Scientist: Which surface does this nanobody cover on its target, the DUF370 domain-containing protein from a Thermotogota bacterium?

The target sequence is: MFRQFGKGVFVNLERVMGVFSVNNSIARKIRDSADFSSKVLNLTYGTQTRAIILMDSGHVVLLPEKSERIKQKIAKTVNRVQR

The starting nanobody is: QVQLVESGGGLAKPGGSLRLSCVATGTIHDIVAKGWYRQAPGKDRELVAEIASDGDIKYADSVKGRFTISRDDAKNAVYLQMSDLKSEDTAVYYCNIRALDFRPGRVRVVHYWGQGTRVTVSS

Colleague: It covers one face of a helix near the target's C-terminus, plus an adjoining patch near the N-terminus. Every structure and effect on binding here comes from computation, not experiment.

Numbering each chain sequentially, CDR1's Asp30 forms a salt bridge with target Lys71, and its Val32 rests on target Lys71 and Ala75. CDR2's Ser53 and Asp54 meet target Glu68, Arg69 and Gln72. CDR3 lays Leu100, Phe102, Val107 and Val109 across the helix and the adjoining patch.

Scientist: Is the R103G variant worse at binding than the starting nanobody?

Colleague: No, it is predicted to be better, and it becomes the working design. Arg103 in CDR3 has no stable partner on the target, and glycine only grazes target Glu14. Glycine may let the loop bend more comfortably beside its Phe102, but the contacts don't explain the gain.

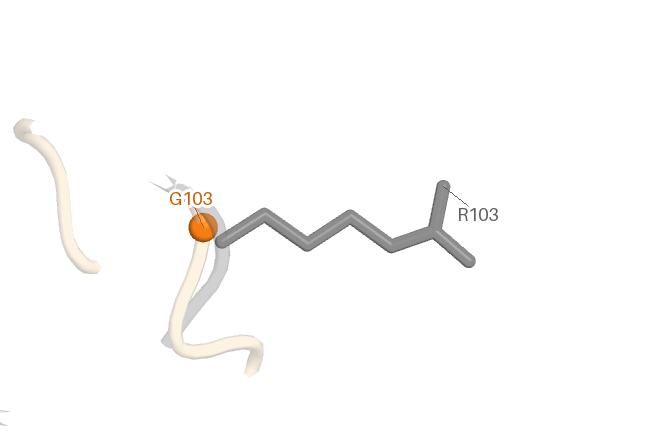
R103G, with no target residue near enough to draw; close-ups show the old side chain in gray, the new in orange and target residues in blue. Here and below, any dashes link polar atoms that lie close in one sampled model; the description keeps to bonds found in a majority of the models.

Scientist: Tell me if A52G with S53D compromises binding.

Colleague: No, predicted binding is intact, though no better, so neither is kept. CDR2 position 52 brushes target Gln72 either way. Asp53 gives up serine's hydrogen bond to that glutamine and puts a negative charge near target Glu68. That looks unfavorable, yet the pair shows no net cost.

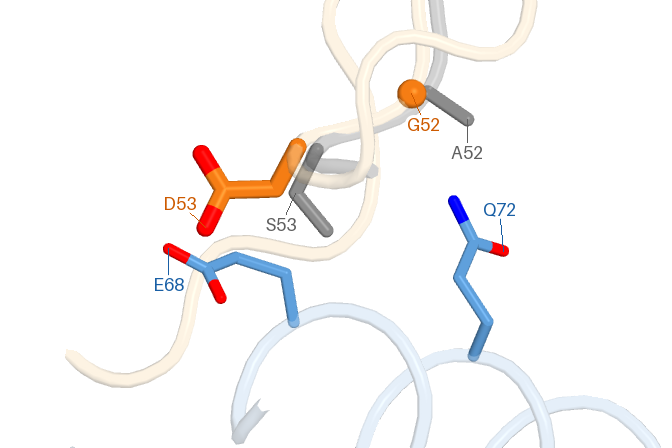
A52G and S53D, with target Glu68 and Gln72.

Scientist: I need a binder at least as good as the working design. Does S53L with D54N clear that bar?

Colleague: No, it is predicted to fall far short. In CDR2, Leu53 still leans on target Glu68 but cannot make serine's hydrogen bond to target Gln72, which Asn54 now bonds instead. Removing a negative charge near target Arg69 may hurt, although the two mutations aren't separated.

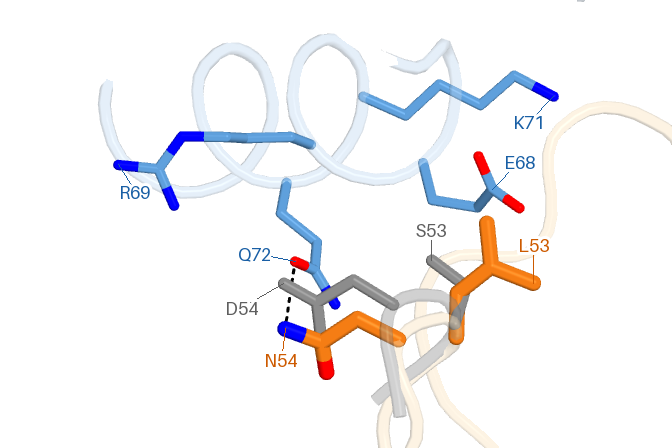
S53L and D54N, with target Glu68, Arg69, Lys71 and Gln72.

Scientist: Classify L100V with R108N for affinity: enhancing, neutral or detrimental?

Colleague: Strongly detrimental, by prediction. The nanobody's Leu100 nestles against target Lys71, Ile74 and Ala75, while its Arg108 only skims target Val78. The variant cannot be placed reliably on the target, so its contacts are unknown. Valine may be too short to fill leucine's place.

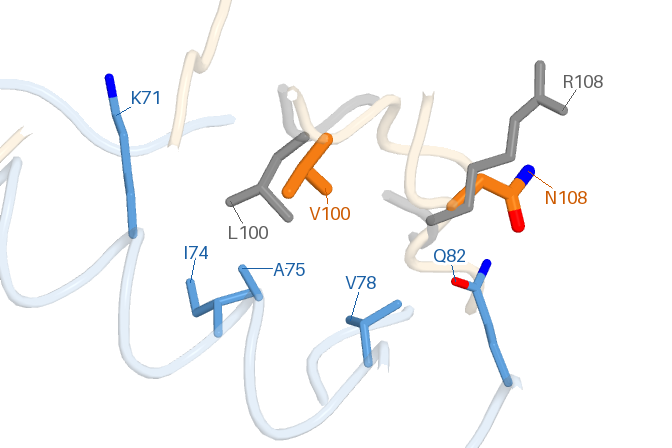
L100V and R108N laid onto the earlier design's pose, with target Lys71, Ile74, Ala75, Val78 and Gln82.

Scientist: Does a design with R106K and R108Y bind worse than the working design?

Colleague: Yes, it is expected to be far worse. Both CDR3 positions stay peripheral, 106 grazing target Glu14 and 108 grazing target Val78. The nanobody's Phe102 loses contact with target Val19, but that hardly accounts for so large a drop.

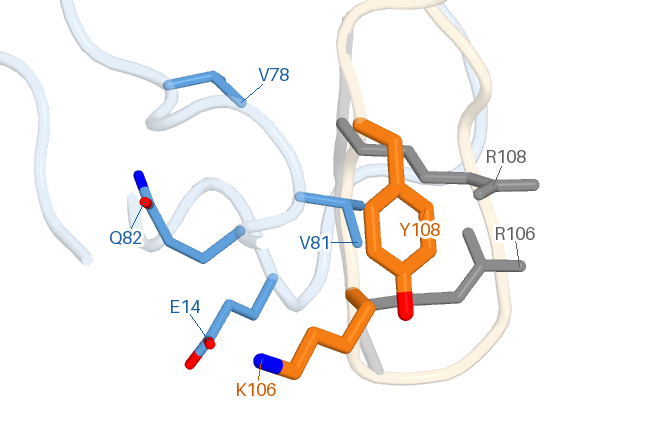
R106K and R108Y, with target Glu14, Val78, Val81 and Gln82.

Scientist: Does A33P with R108Y compromise binding?

Colleague: Yes, predicted binding is severely compromised. Ala33 in CDR1 makes only glancing contact with target Gln72, and no dependable bound arrangement emerges for the variant. Proline could distort the backbone beside the nanobody's Val32. However, every design replacing its Arg108 fares badly, so that arginine may matter more than its contacts suggest.

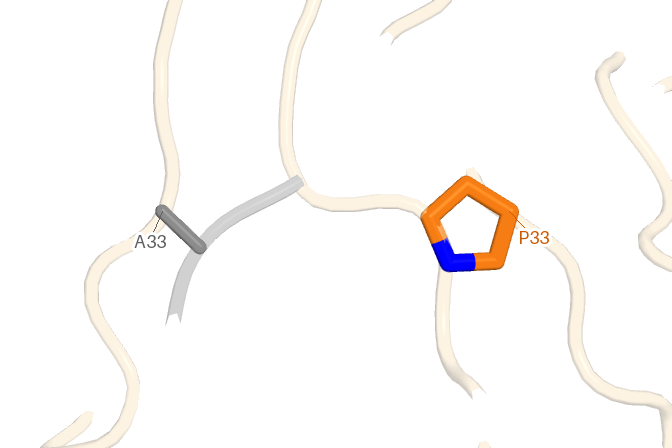
A33P laid onto the earlier design's pose, with no target residue near enough to draw.

Scientist: Is D54Y with R106Y at least as good as the working design?

Colleague: No, it falls short in the prediction. Where the nanobody's Asp54 lies against target Glu68, tyrosine also reaches target Lys66 and Arg69. Its Tyr106 gains a backbone hydrogen bond with target Glu14, and its Asp56 bonds to target Gln72. But its Val32 loses a backbone bond to that glutamine, and its Phe102 leaves target Val19. The added contacts may not repay these losses and the missing charges.

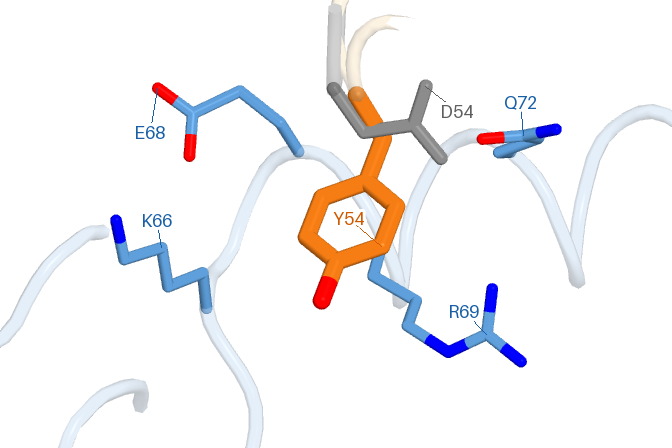
D54Y, with target Lys66, Glu68, Arg69 and Gln72.

Scientist: How would you classify S53M with V109T: enhancing, neutral or detrimental?

Colleague: Enhancing, as computed, and both join R103G in the working design. In CDR3, Thr109 trades valine's nonpolar contacts with target Ala75 and Val78 for a hydrogen bond to target Asn79. Threonine is about valine's size but has a hydroxyl suited to that amide. In CDR2, Met53 stays against target Glu68 without serine's bond to target Gln72. Either mutation could supply the gain.

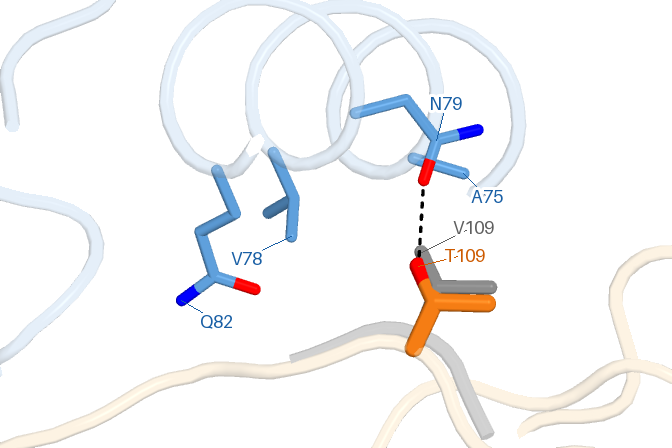
V109T, with target Ala75, Val78, Asn79 and Gln82.

Scientist: Is R98Q with G105R worse than this new working design?

Colleague: No, it is predicted to be equivalent, and the pair isn't kept. CDR3's Arg98 only brushes target Gln72, Ala75 and Asn79, whereas glutamine hydrogen-bonds to that asparagine. The nanobody's Thr109 also settles against the helix, while its position 105 remains marginal near target Glu14. The extra contacts bring no clear benefit.

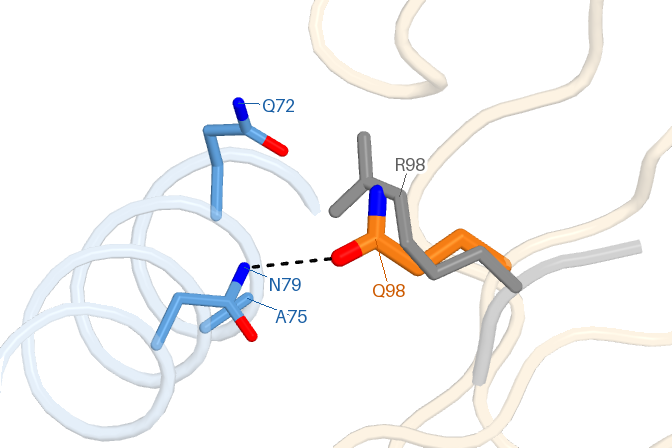
R98Q, with target Gln72, Ala75 and Asn79.

Scientist: Tell me if D54L alone compromises binding.

Colleague: Yes, modelled binding suffers greatly. In the working design, CDR2's Asp54 touches target Glu68 and Gln72 and forms a salt bridge with target Arg69. Leucine lies against the glutamate and arginine but cannot pair charges, and the nanobody's Val32 loses contact with target Gln72. This single mutation suggests that the negative charge matters.

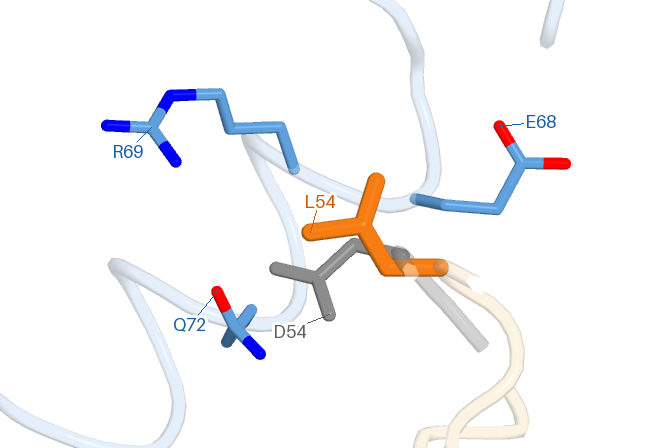
D54L, with target Glu68, Arg69 and Gln72.

Scientist: Does D54L combined with V110I clear the bar set by the working design?

Colleague: No, it is expected to fall short. The nanobody's Leu54 again lacks the salt bridge to target Arg69, and CDR3 position 110 has no lasting target contact as valine or isoleucine. The drop is smaller than with D54L alone, which the contacts leave unexplained.

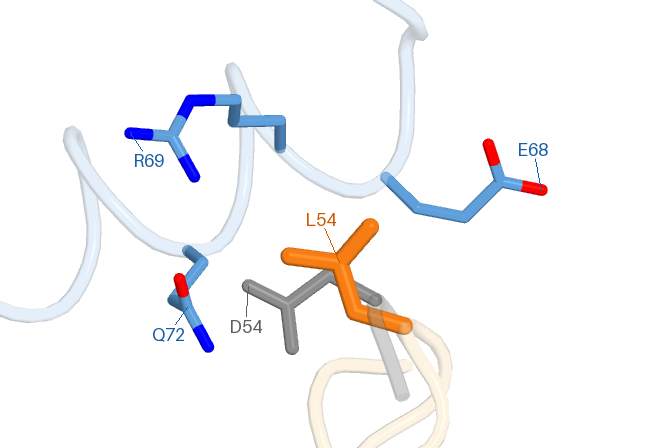
D54L in the paired variant, with target Glu68, Arg69 and Gln72.

Scientist: Classify G105R by itself: enhancing, neutral or detrimental?

Colleague: Neutral, by prediction, so glycine stays. CDR3's Gly105 skims target Glu14 and Arg15. The new arginine makes a backbone-to-backbone hydrogen bond with the former and rests against the latter, bringing two positive charges close. Repulsion may cancel the benefit of closer contact.

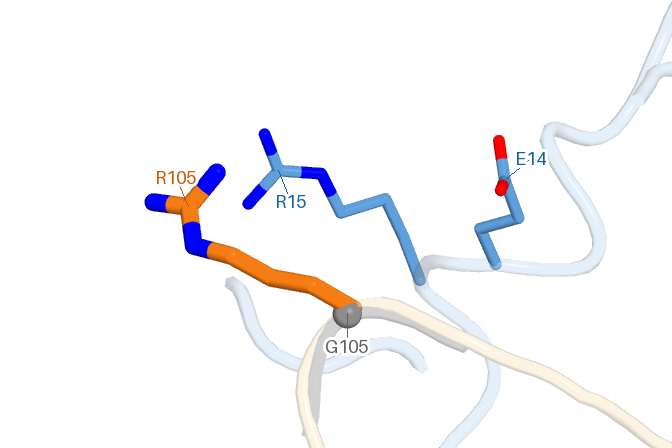
G105R, with target Glu14 and Arg15.

Scientist: Is the L100I variant a worse binder than the working design?

Colleague: Yes, it is computed to be worse. Isoleucine at this CDR3 position meets the same target residues as leucine, Lys71, Ile74 and Ala75, and the loop even gains contacts elsewhere. Like the earlier valine, it branches next to the backbone, so I infer that shape matters here as well as hydrophobicity.

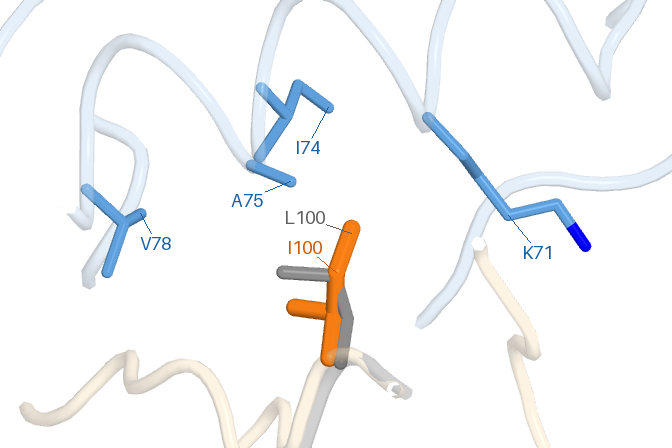
L100I, with target Lys71, Ile74, Ala75 and Val78.

Scientist: Does A52G with R98Q compromise binding?

Colleague: It doesn't; it is predicted to strengthen it, and both enter the working design. CDR2's Gly52 gives up alanine's faint contact with target Gln72. CDR3's Gln98 replaces arginine's loose contacts with a hydrogen bond to target Asn79, and its Thr109 settles onto target Ala75, Val78 and Asn79. Each mutation appears earlier in a neutral pair, so the benefit may depend on their combination.

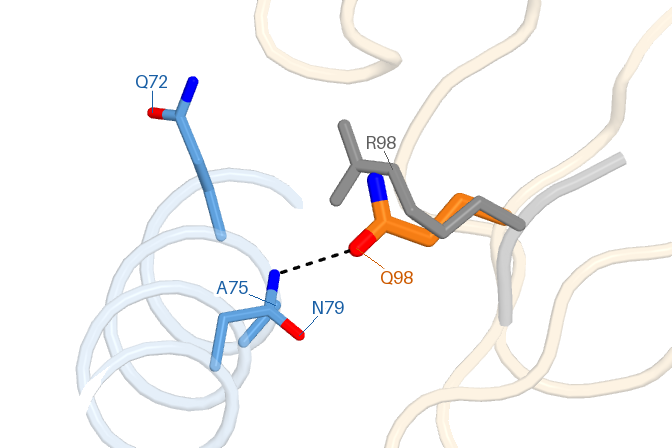
R98Q, with target Gln72, Ala75 and Asn79.

Scientist: I need something at least as good as that. Does T109Y qualify?

Colleague: Yes, it is predicted to match it, though without a gain threonine stays. CDR3's Tyr109 keeps contact with target Ala75 and Asn79 and adds a backbone hydrogen bond with target Gln82, while its Leu100 takes over contact with target Val78. Both nanobody positions 98 and 109 lose their hydrogen bonds to target Asn79, in what looks like an even trade.

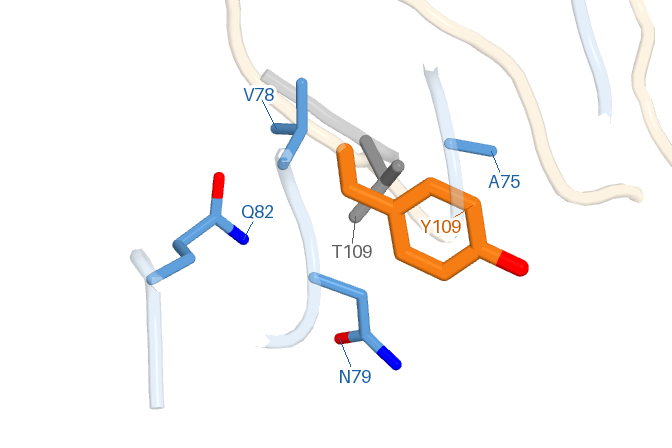
T109Y, with target Ala75, Val78, Asn79 and Gln82.

Scientist: Is L100I with F102E enhancing, neutral or detrimental?

Colleague: Heavily detrimental in the prediction. The nanobody's Phe102 sits against target Val16, Met17, Gly18 and Ile74, with its Leu100 on the helix nearby. The variant has no trustworthy placement from which to read contacts. Burying glutamate in that largely nonpolar patch is probably costly, but L100I is already unfavorable alone.

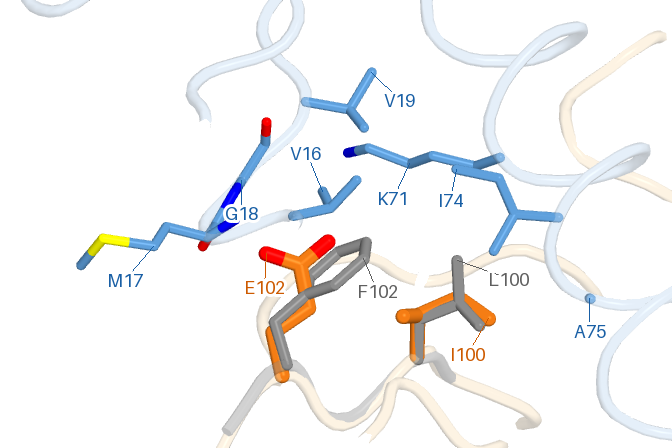
L100I and F102E laid onto the earlier design's pose, with target Val16 through Val19, Lys71, Ile74 and Ala75.

Scientist: Which design is best overall?

Colleague: The one carrying A52G, S53M, R98Q, R103G and V109T. It is predicted to bind far better than the start, with a confidently modelled interface.

Its sequence is: QVQLVESGGGLAKPGGSLRLSCVATGTIHDIVAKGWYRQAPGKDRELVAEIGMDGDIKYADSVKGRFTISRDDAKNAVYLQMSDLKSEDTAVYYCNIQALDFGPGRVRTVHYWGQGTRVTVSS

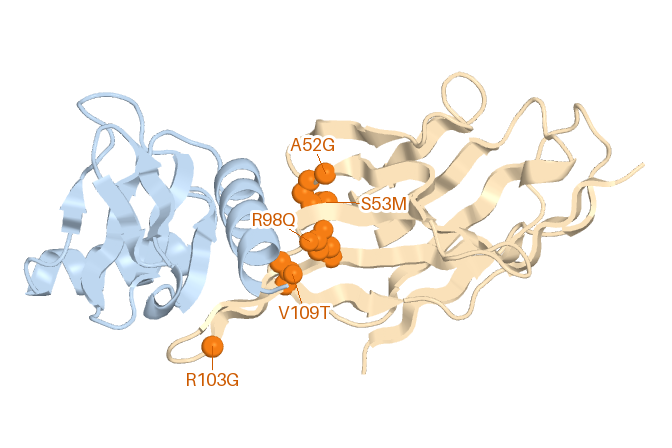
The final complex, with the target pale blue, the nanobody pale orange and side chains that differ from the start as orange spheres.

Scientist: So what does this target want from a binder?

Colleague: The predictions favor a nonpolar CDR3 core: leucine at 100 against the helix, phenylalanine at 102 between helix and strand, and valine at 107 against target Met1, Leu13 and Val78. They favor aspartate at binder position 54 facing target Arg69. The binder's Asp30 and Val32 hold target Lys71, though they, like its Val107, are never varied.

Around that core, the favored design offers target Asn79 two uncharged hydrogen-bonding partners, Gln98 and Thr109. These arrive with the binder's Gly52 and Met53 respectively, so credit belongs to the pairs. Tyrosine also serves at 109, and glycine is preferred to arginine at 103.

The predictions argue against removing the binder's negative charge at 54 or branching next to the backbone at 100. Less certainly, since the evidence comes from paired mutations, they also disfavor putting a charge at 102 or replacing its Arg108.